Scientist: The target is a four helix bundle protein from Chitinophagaceae: MFLKLNHQKLDVYDASQRLVFECYKLCKSLPPEERFGMISQVRRAALSIHLNISEGASRKSQTERKRYYEIARGSIVELDASLDVANSLNYIRKEDISDLGKAIIRCFQILSGLMR

The starting binder is this nanobody: QVQLVESGGGLVQAGGSLRLSCAASGNIYEILQVGWYRQTPGSQRELVATIDDEDEDDAGNTNYVDSVKGRFTISGDNAKNTVYLQMSSLKPEDTAVYYCNLIVLDEEEKRILQYWGQGTQVTVSS

Co-folded model of the target and the binder:
């Protein structure tokens, strides 16, 4: 009971660890010509999500935590947009990335709750 | 479980050079990123340099904070599980505790893991 807010911070940290794993797994299936294009963008956005969540969790100030969580949430939106492009180019199918989709939604929802 | 041990810090005069080392031991999974961060008392920890090691066929990509570009060089030796930070043209503003950081991919638990060293002090006198 007393640790419910701490669980949310741990839950988003854990979810973002899974999110980054799923992104790197996805990138192994993208075409090699995207190595310095979409692959680089997806990997960079994924690490940005996790590293900003990690940095935010270490801050004592709620104002500073929100700032890092805002950056992480923005990087989630950027990642999701990149996946839309990958799907439009037929690099991926939505059904093949359902675990990544679950991690994206979970991170976004928890971050939005922590920022209120 | 991974342990990171930094070494090579110390006192140096402005304009001088130091080479930091970070040795990793334990079960090293697939490496996603290694890097150096620094922190002064009362300030937030700052990224200094990273290597992104994305697959076996590519050289890693390096990134630097603007304030150290052209003065610091990050490099790695996979055979020794060691990452280095060569620091040149040191300024008093570079005085900080320097931390090694390692991010790995855990295929079994389907997550990434992040490890930090204990830090090594660098002091640059004018």
């Amino acid at each position: 009971m007393f640790l419910k807010l701490n669980h949310q911070k741990l839950d988003v940290y854990d979810a973002s660890q899974r999110l980054v794993f799923e992104c790197y797994k996805l990138c192994k299936s993208l075409p090699p010509e995207e190595r310095f294009g979409m692959i680089s963008q997806v990997r960079r956005a994924a690490l940005s999500i996790h590293l900003n969540i990690s940095e935010g969790a270490s801050r004592k100030s709620q104002t500073e935590r929100k700032r890092y969580y805002e950056i992480a949430r923005g990087s989630i939106v950027e990642l999701d947009a990149s996946l839309d492009v990958a799907n439009s180019l037929n690099y991926i199918r939505k059904e093949d990335i359902s675990d990544l989709g679950k991690a994206i939604i979970r991170c976004f929802q928890i971050l939005s709750g922590l920022m209120r | 479980q991974v342990q990171l041990v930094e070494s090579g810090g110390g006192l140096v005069q402005a304009g001088g050079s130091l080479r930091l080392s970070c040795a990793a031991s334990g079960n090293i999974y697939e490496i996603l990123q290694v890097g150096w961060y620094r922190q002064t008392p009362g300030s937030q920890r700052e990224l200094v340099a990273t290597i992104d090691d994305e697959d076996e066929d590519d050289a890693g990509n390096t990134n630097y904070v603007d304030s150290v570009k052209g003065r610091f060089t990050i490099s790695g030796d996979n055979a020794k599980n060691t990452v280095y930070l060569q620091m040149s043209s040191l300024k008093p503003e570079d005085t900080a505790v320097y931390y090694c950081n390692l991010i790995v991919l855990d295929e079994e638990e389907k997550r990434i893991l992040q490890y930090w060293g204990q830090g090594t002090q660098v002091t640059v006198s004018s």

Numbering each chain sequentially, where do they meet?

Colleague: Mostly on the target's helices, where Val20, Phe21 and Tyr24 form a hydrophobic patch near polar Gln17 and basic Arg18, Lys28, Arg35 and Arg43. All structures and outcomes here are a model's predictions, plausible but unmeasured.

Scientist: What about L105F with E107Q in CDR3? Both old residues touch the target's Phe21, and the leucine also meets its Tyr24.

Colleague: The pair is predicted to destabilize the complex greatly. No reliable pose emerges, so added bulk and lost charge both remain suspects.

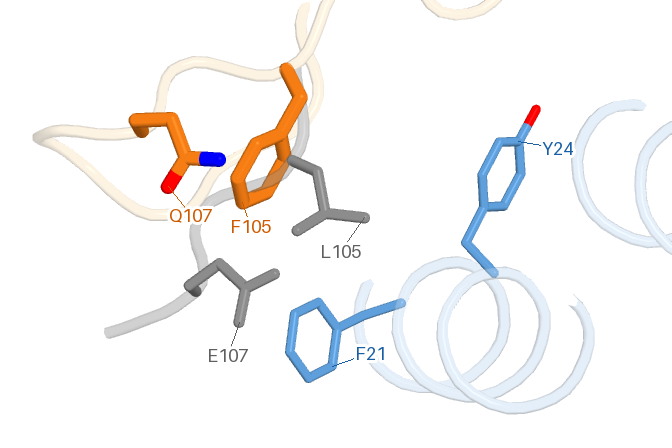
L105F and E107Q near target Phe21 and Tyr24, with old side chains gray, new ones orange and target residues blue. Throughout, dashed lines are the polar contacts of just the one model drawn; the discussion ignores those that don't recur across predictions.

Scientist: And L32M, K110I and I112H? The leucine contacts target Tyr24, the lysine Arg18 and Phe21, and the isoleucine Gln17, Val20 and His50.

Colleague: Severe destabilization is predicted. The mutant's placement is uncertain, and no single mutation can be blamed.

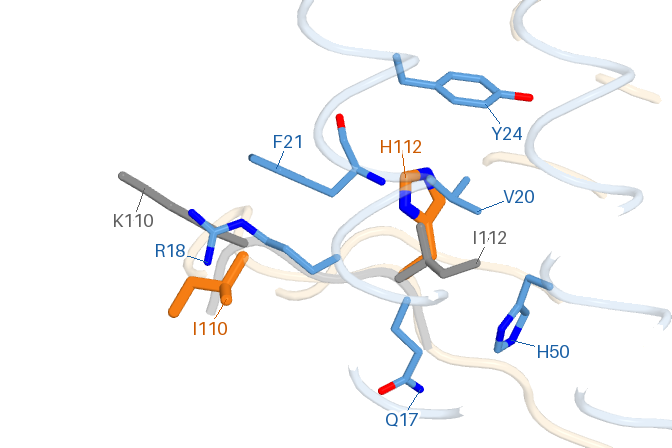
I112H and K110I overlaid on the earlier pose, near target Gln17, Arg18, Val20 and Phe21.

Scientist: What does K110Y do alone, replacing the lysine against the target's Arg18 and Phe21?

Colleague: It is predicted to destabilize the complex sharply, leaving no dependable pose. Perhaps a rigid ring cannot fit where the flexible lysine lies.

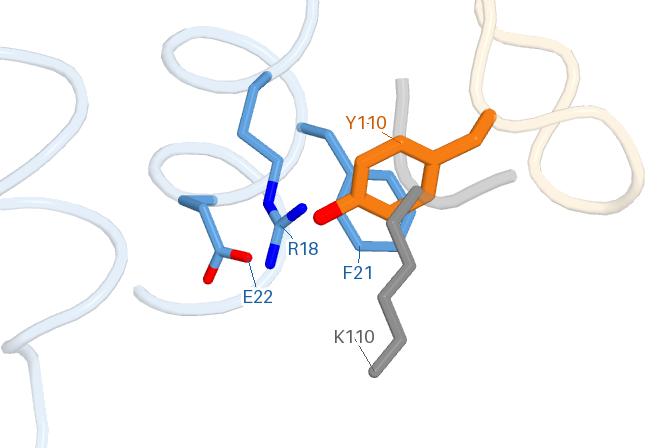
K110Y beside target Arg18, Phe21 and Glu22.

Scientist: L32V shortens the CDR1 residue resting on target Tyr24. What follows?

Colleague: It is predicted to stabilize the complex, and this mutant becomes the working design. Valine touches both Tyr24 and Leu47 of the target, suggesting that its compact shape seats better. Elsewhere, binder Asp55 settles against target Arg35, and binder Glu107 gains a salt bridge to target Lys25.

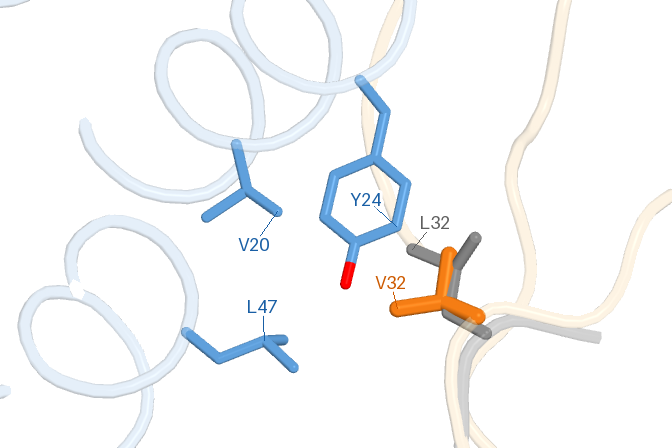
L32V among target Val20, Tyr24 and Leu47.

Scientist: How about L105V, E107I and I112H? The first two positions contact target Phe21, the glutamate also pairs with Lys25, and the isoleucine's backbone hydrogen-bonds to Gln17.

Colleague: Together they are predicted to destabilize the complex heavily. Without a trustworthy pose, contacts cannot say why.

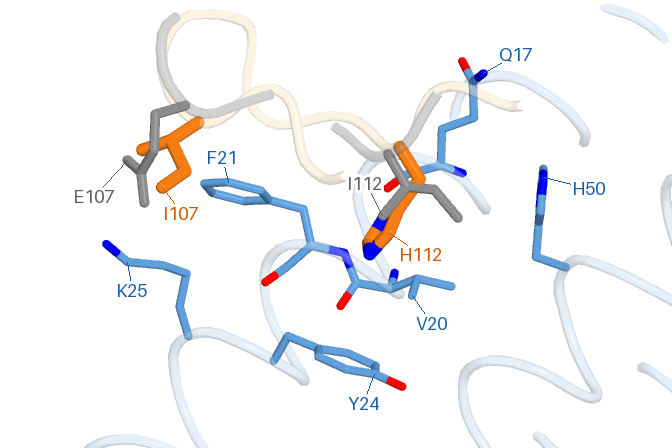
I112H and E107I overlaid on the earlier pose, near target Gln17, Phe21, Lys25 and His50.

Scientist: Take D55G and D57H in CDR2, plus I103K in CDR3. Binder Asp55 forms a salt bridge with target Arg35, which the other aspartate grazes, while the isoleucine brushes target Leu47 and Leu51.

Colleague: The prediction is a destabilized complex. The bridge disappears, as does the bond between the backbones of binder Ile112 and target Gln17. Removing acids near an arginine could be costly, as could placing lysine beside the target's Leu51.

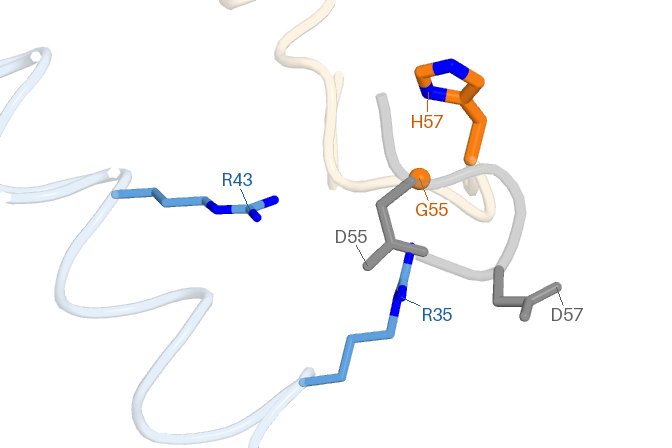
D55G and D57H near target Arg35 and Arg43.

Scientist: And V32L, D106W and R111S? The valine sits against target Tyr24 and Leu47, the aspartate skims Phe21, and the arginine hydrogen-bonds to Gln17.

Colleague: This mutant is predicted to destabilize the complex greatly. Leucine misses the target's Leu47, serine loses the Gln17 bond, and tryptophan hardly reaches Phe21. Binder Leu105 also leaves target Tyr24, so several losses probably add up.

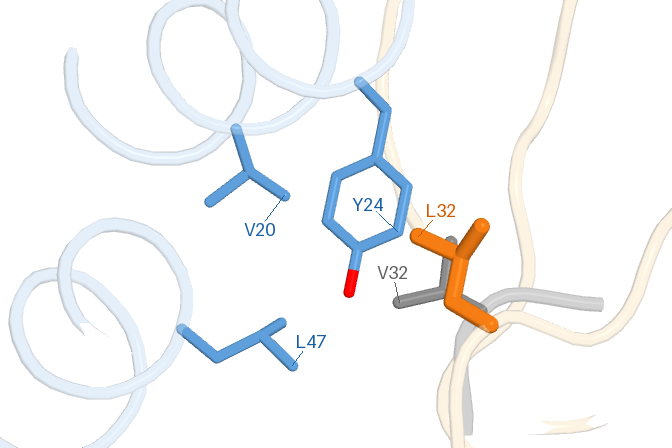
V32L among target Val20, Tyr24 and Leu47.

Scientist: What of D58Y in CDR2, where the aspartate only grazes target Phe36?

Colleague: Predicted stability is essentially unchanged, so the working design keeps its aspartate. Tyrosine finds no lasting contact, which may be why it adds nothing.

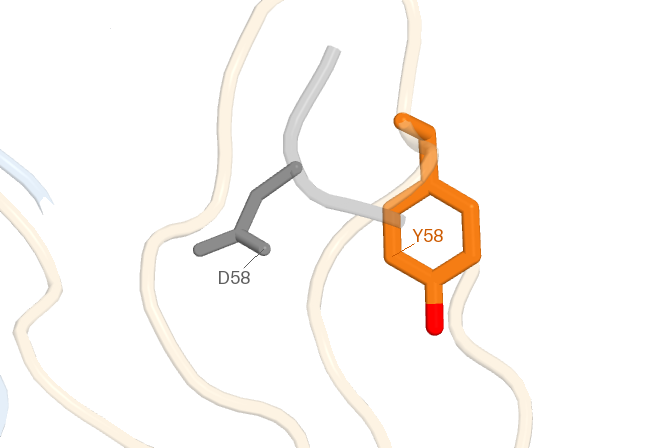
D58Y, with the old binder overlaid on the new pose.

Scientist: E30Y replaces the CDR1 glutamate paired with target Lys28. How does it fare?

Colleague: It is predicted to destabilize the complex. The ring only brushes target Tyr24, apparently a poor exchange for a salt bridge, despite new polar contacts elsewhere.

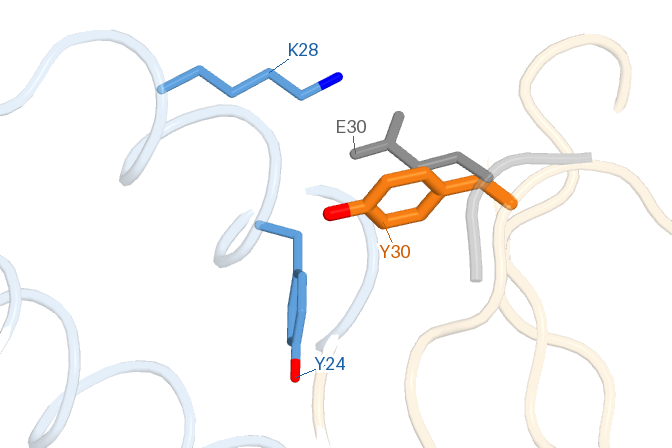
E30Y near target Tyr24 and Lys28.

Scientist: And K110I by itself, at the lysine lying on target Arg18 and Phe21?

Colleague: Strong destabilization is predicted, with no credible pose. Tyrosine behaves similarly, so the position may need lysine's flexibility or charge, even beside an arginine.

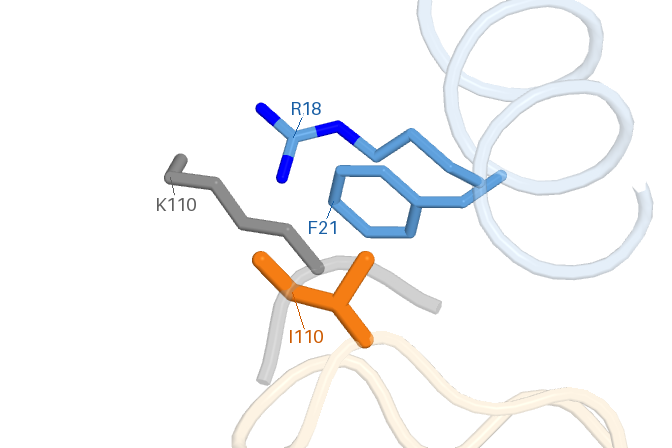
K110I beside target Arg18 and Phe21.

Scientist: Consider Q33F, D52E and E109K, one in each CDR. The glutamine lightly touches target Leu47 and Leu51, and the others have no regular partner.

Colleague: They are predicted to stabilize the complex, and all enter the working design. Phenylalanine packs against the target's Leu51, glutamate grazes its Leu47, and lysine stays free. Binder Asp53 gains bonds to target Arg35 and Ser40, although binder Val32 leaves target Leu47 and the bridge to target Lys25 goes. Covering a leucine with an aromatic ring plausibly helps, but the credit belongs to the set.

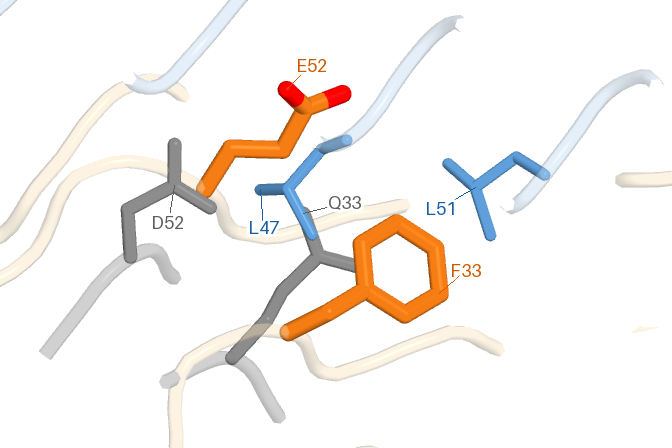
Q33F and D52E near target Leu47 and Leu51.

Scientist: What about I112V with Q114T in CDR3? The isoleucine contacts target Gln17, Val20 and His50, and the glutamine hydrogen-bonds to His50 and Ser54.

Colleague: Stabilization is predicted, and both are carried forward. Valine keeps the backbone bonds to target Gln17 and the packing on Val20, while threonine merely skims Tyr13 and His50. Binder Arg111 now leans on target Arg18, but the contacts do not clearly explain the gain.

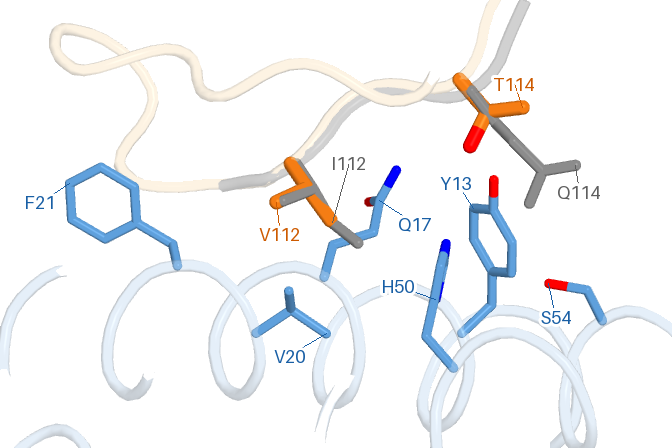
I112V and Q114T near target Tyr13, Gln17, Val20, His50 and Ser54.

Scientist: And E52V, D55Y and R111Y? The glutamate brushes target Leu47, while the aspartate and arginine form salt bridges with target Arg35 and Asp14, respectively.

Colleague: These are predicted to destabilize the complex. Valine packs against target Leu47 and binder Tyr111 against target Gln17 and Arg18, but both bridges vanish. Binder Asp53 also releases target Arg35 and Ser40. The polar losses probably outweigh the packing.

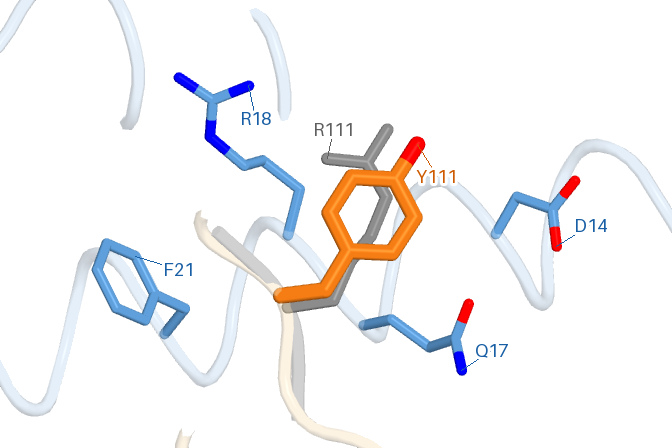
R111Y among target Asp14, Gln17, Arg18 and Phe21.

Scientist: E107R reverses the charge of the residue resting on target Phe21. What happens?

Colleague: A large destabilization is predicted. The arginine lies near target Lys28, the pose shifts, and contacts with the target's Leu51 and Arg59 are lost. Repulsion between positive charges is a likely contributor.

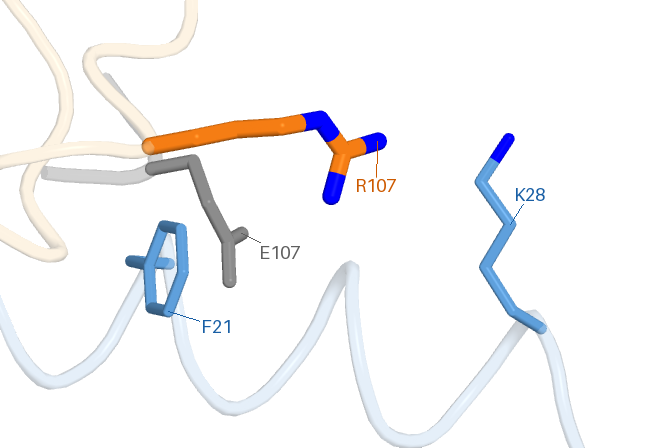
E107R near target Phe21 and Lys28.

Scientist: And E107L, at that same glutamate on target Phe21?

Colleague: It is predicted to destabilize the complex, though less severely. Leucine still packs against the ring, so glutamate probably offers something more, such as a negative charge near the target's lysines.

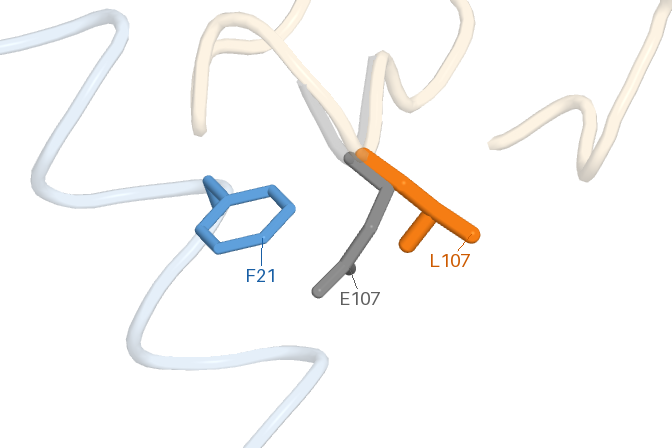
E107L beside target Phe21.

Scientist: What does D58Y do in the current working design, where the aspartate pairs with target Arg35 and rests on Phe36?

Colleague: Here it is predicted to stabilize the complex, and it is kept. Tyrosine gives up the salt bridge but lies against target Phe36. Since the same mutation is neutral in the earlier design, the intervening changes may position the loop for aromatic packing.

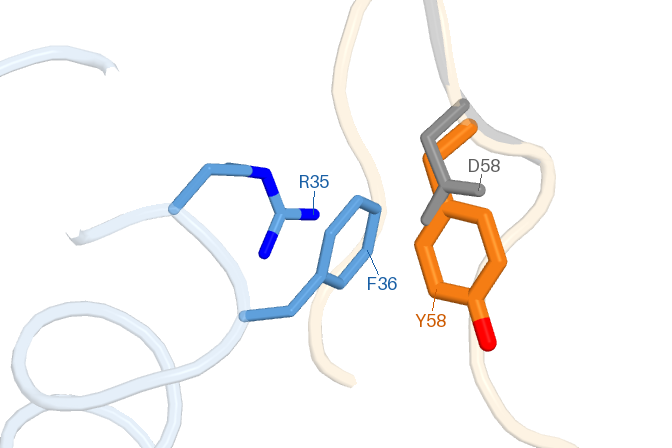
D58Y near target Arg35 and Phe36.

Scientist: D53E lengthens the CDR2 aspartate bonded to target Arg35, Ser40 and Arg43. What is the effect?

Colleague: The mutation is predicted to destabilize the complex. Glutamate retains only a glancing contact with target Arg43, suggesting that this network depends on length as well as charge.

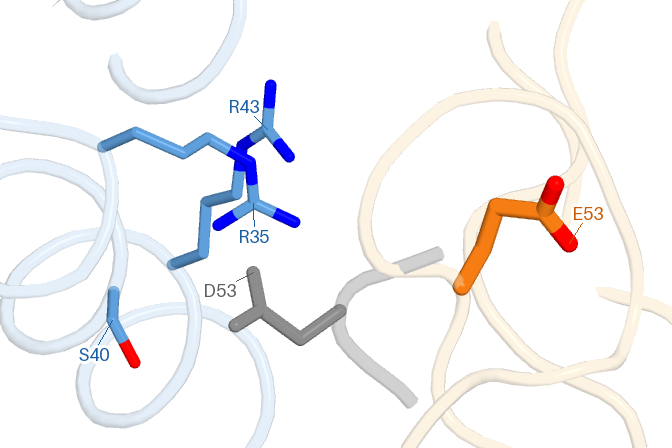
D53E among target Arg35, Ser40 and Arg43.

Scientist: Which design comes out best overall?

Colleague: The one carrying L32V, Q33F, D52E, D58Y, E109K, I112V and Q114T, predicted to form a far more stable complex than the start: QVQLVESGGGLVQAGGSLRLSCAASGNIYEIVFVGWYRQTPGSQRELVATIEDEDEDYAGNTNYVDSVKGRFTISGDNAKNTVYLQMSSLKPEDTAVYYCNLIVLDEEKKRVLTYWGQGTQVTVSS

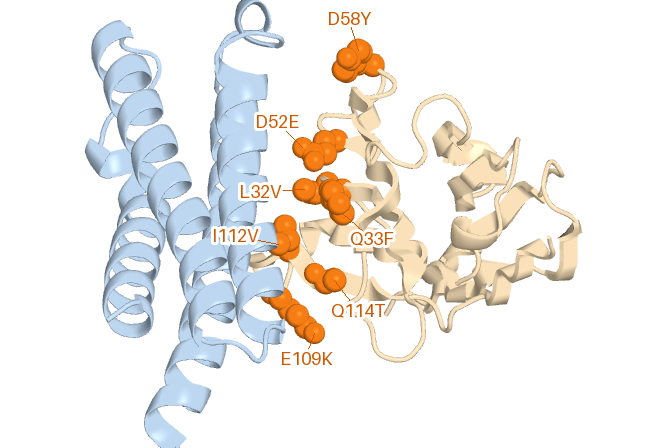
The final complex, with target pale blue, binder pale orange and mutated side chains as orange spheres.

Scientist: So what does this target want from a binder?

Colleague: The predictions favor hydrophobic packing flanked by well-placed acids. For packing, they favor compact Val32 on target Tyr24 and Leu47, Leu105 on target Phe21 and Tyr24, and aromatic Tyr58 when it can reach target Phe36. Binder Phe33 on target Leu51 and binder Val112, with its backbone bonded to target Gln17, also fit, though each is supported only as part of a group.

Among charges, they favor the binder's Glu30 facing target Lys28, its short Asp53 and Asp55 at target Arg35, and its Arg111 at target Asp14, with its Glu107 and Lys110 retained on target Phe21. They disfavor a positive charge at binder position 107, tyrosine or isoleucine at 110, a longer acid at 53, and trading the acid at 30 or 107 for a hydrophobic side chain.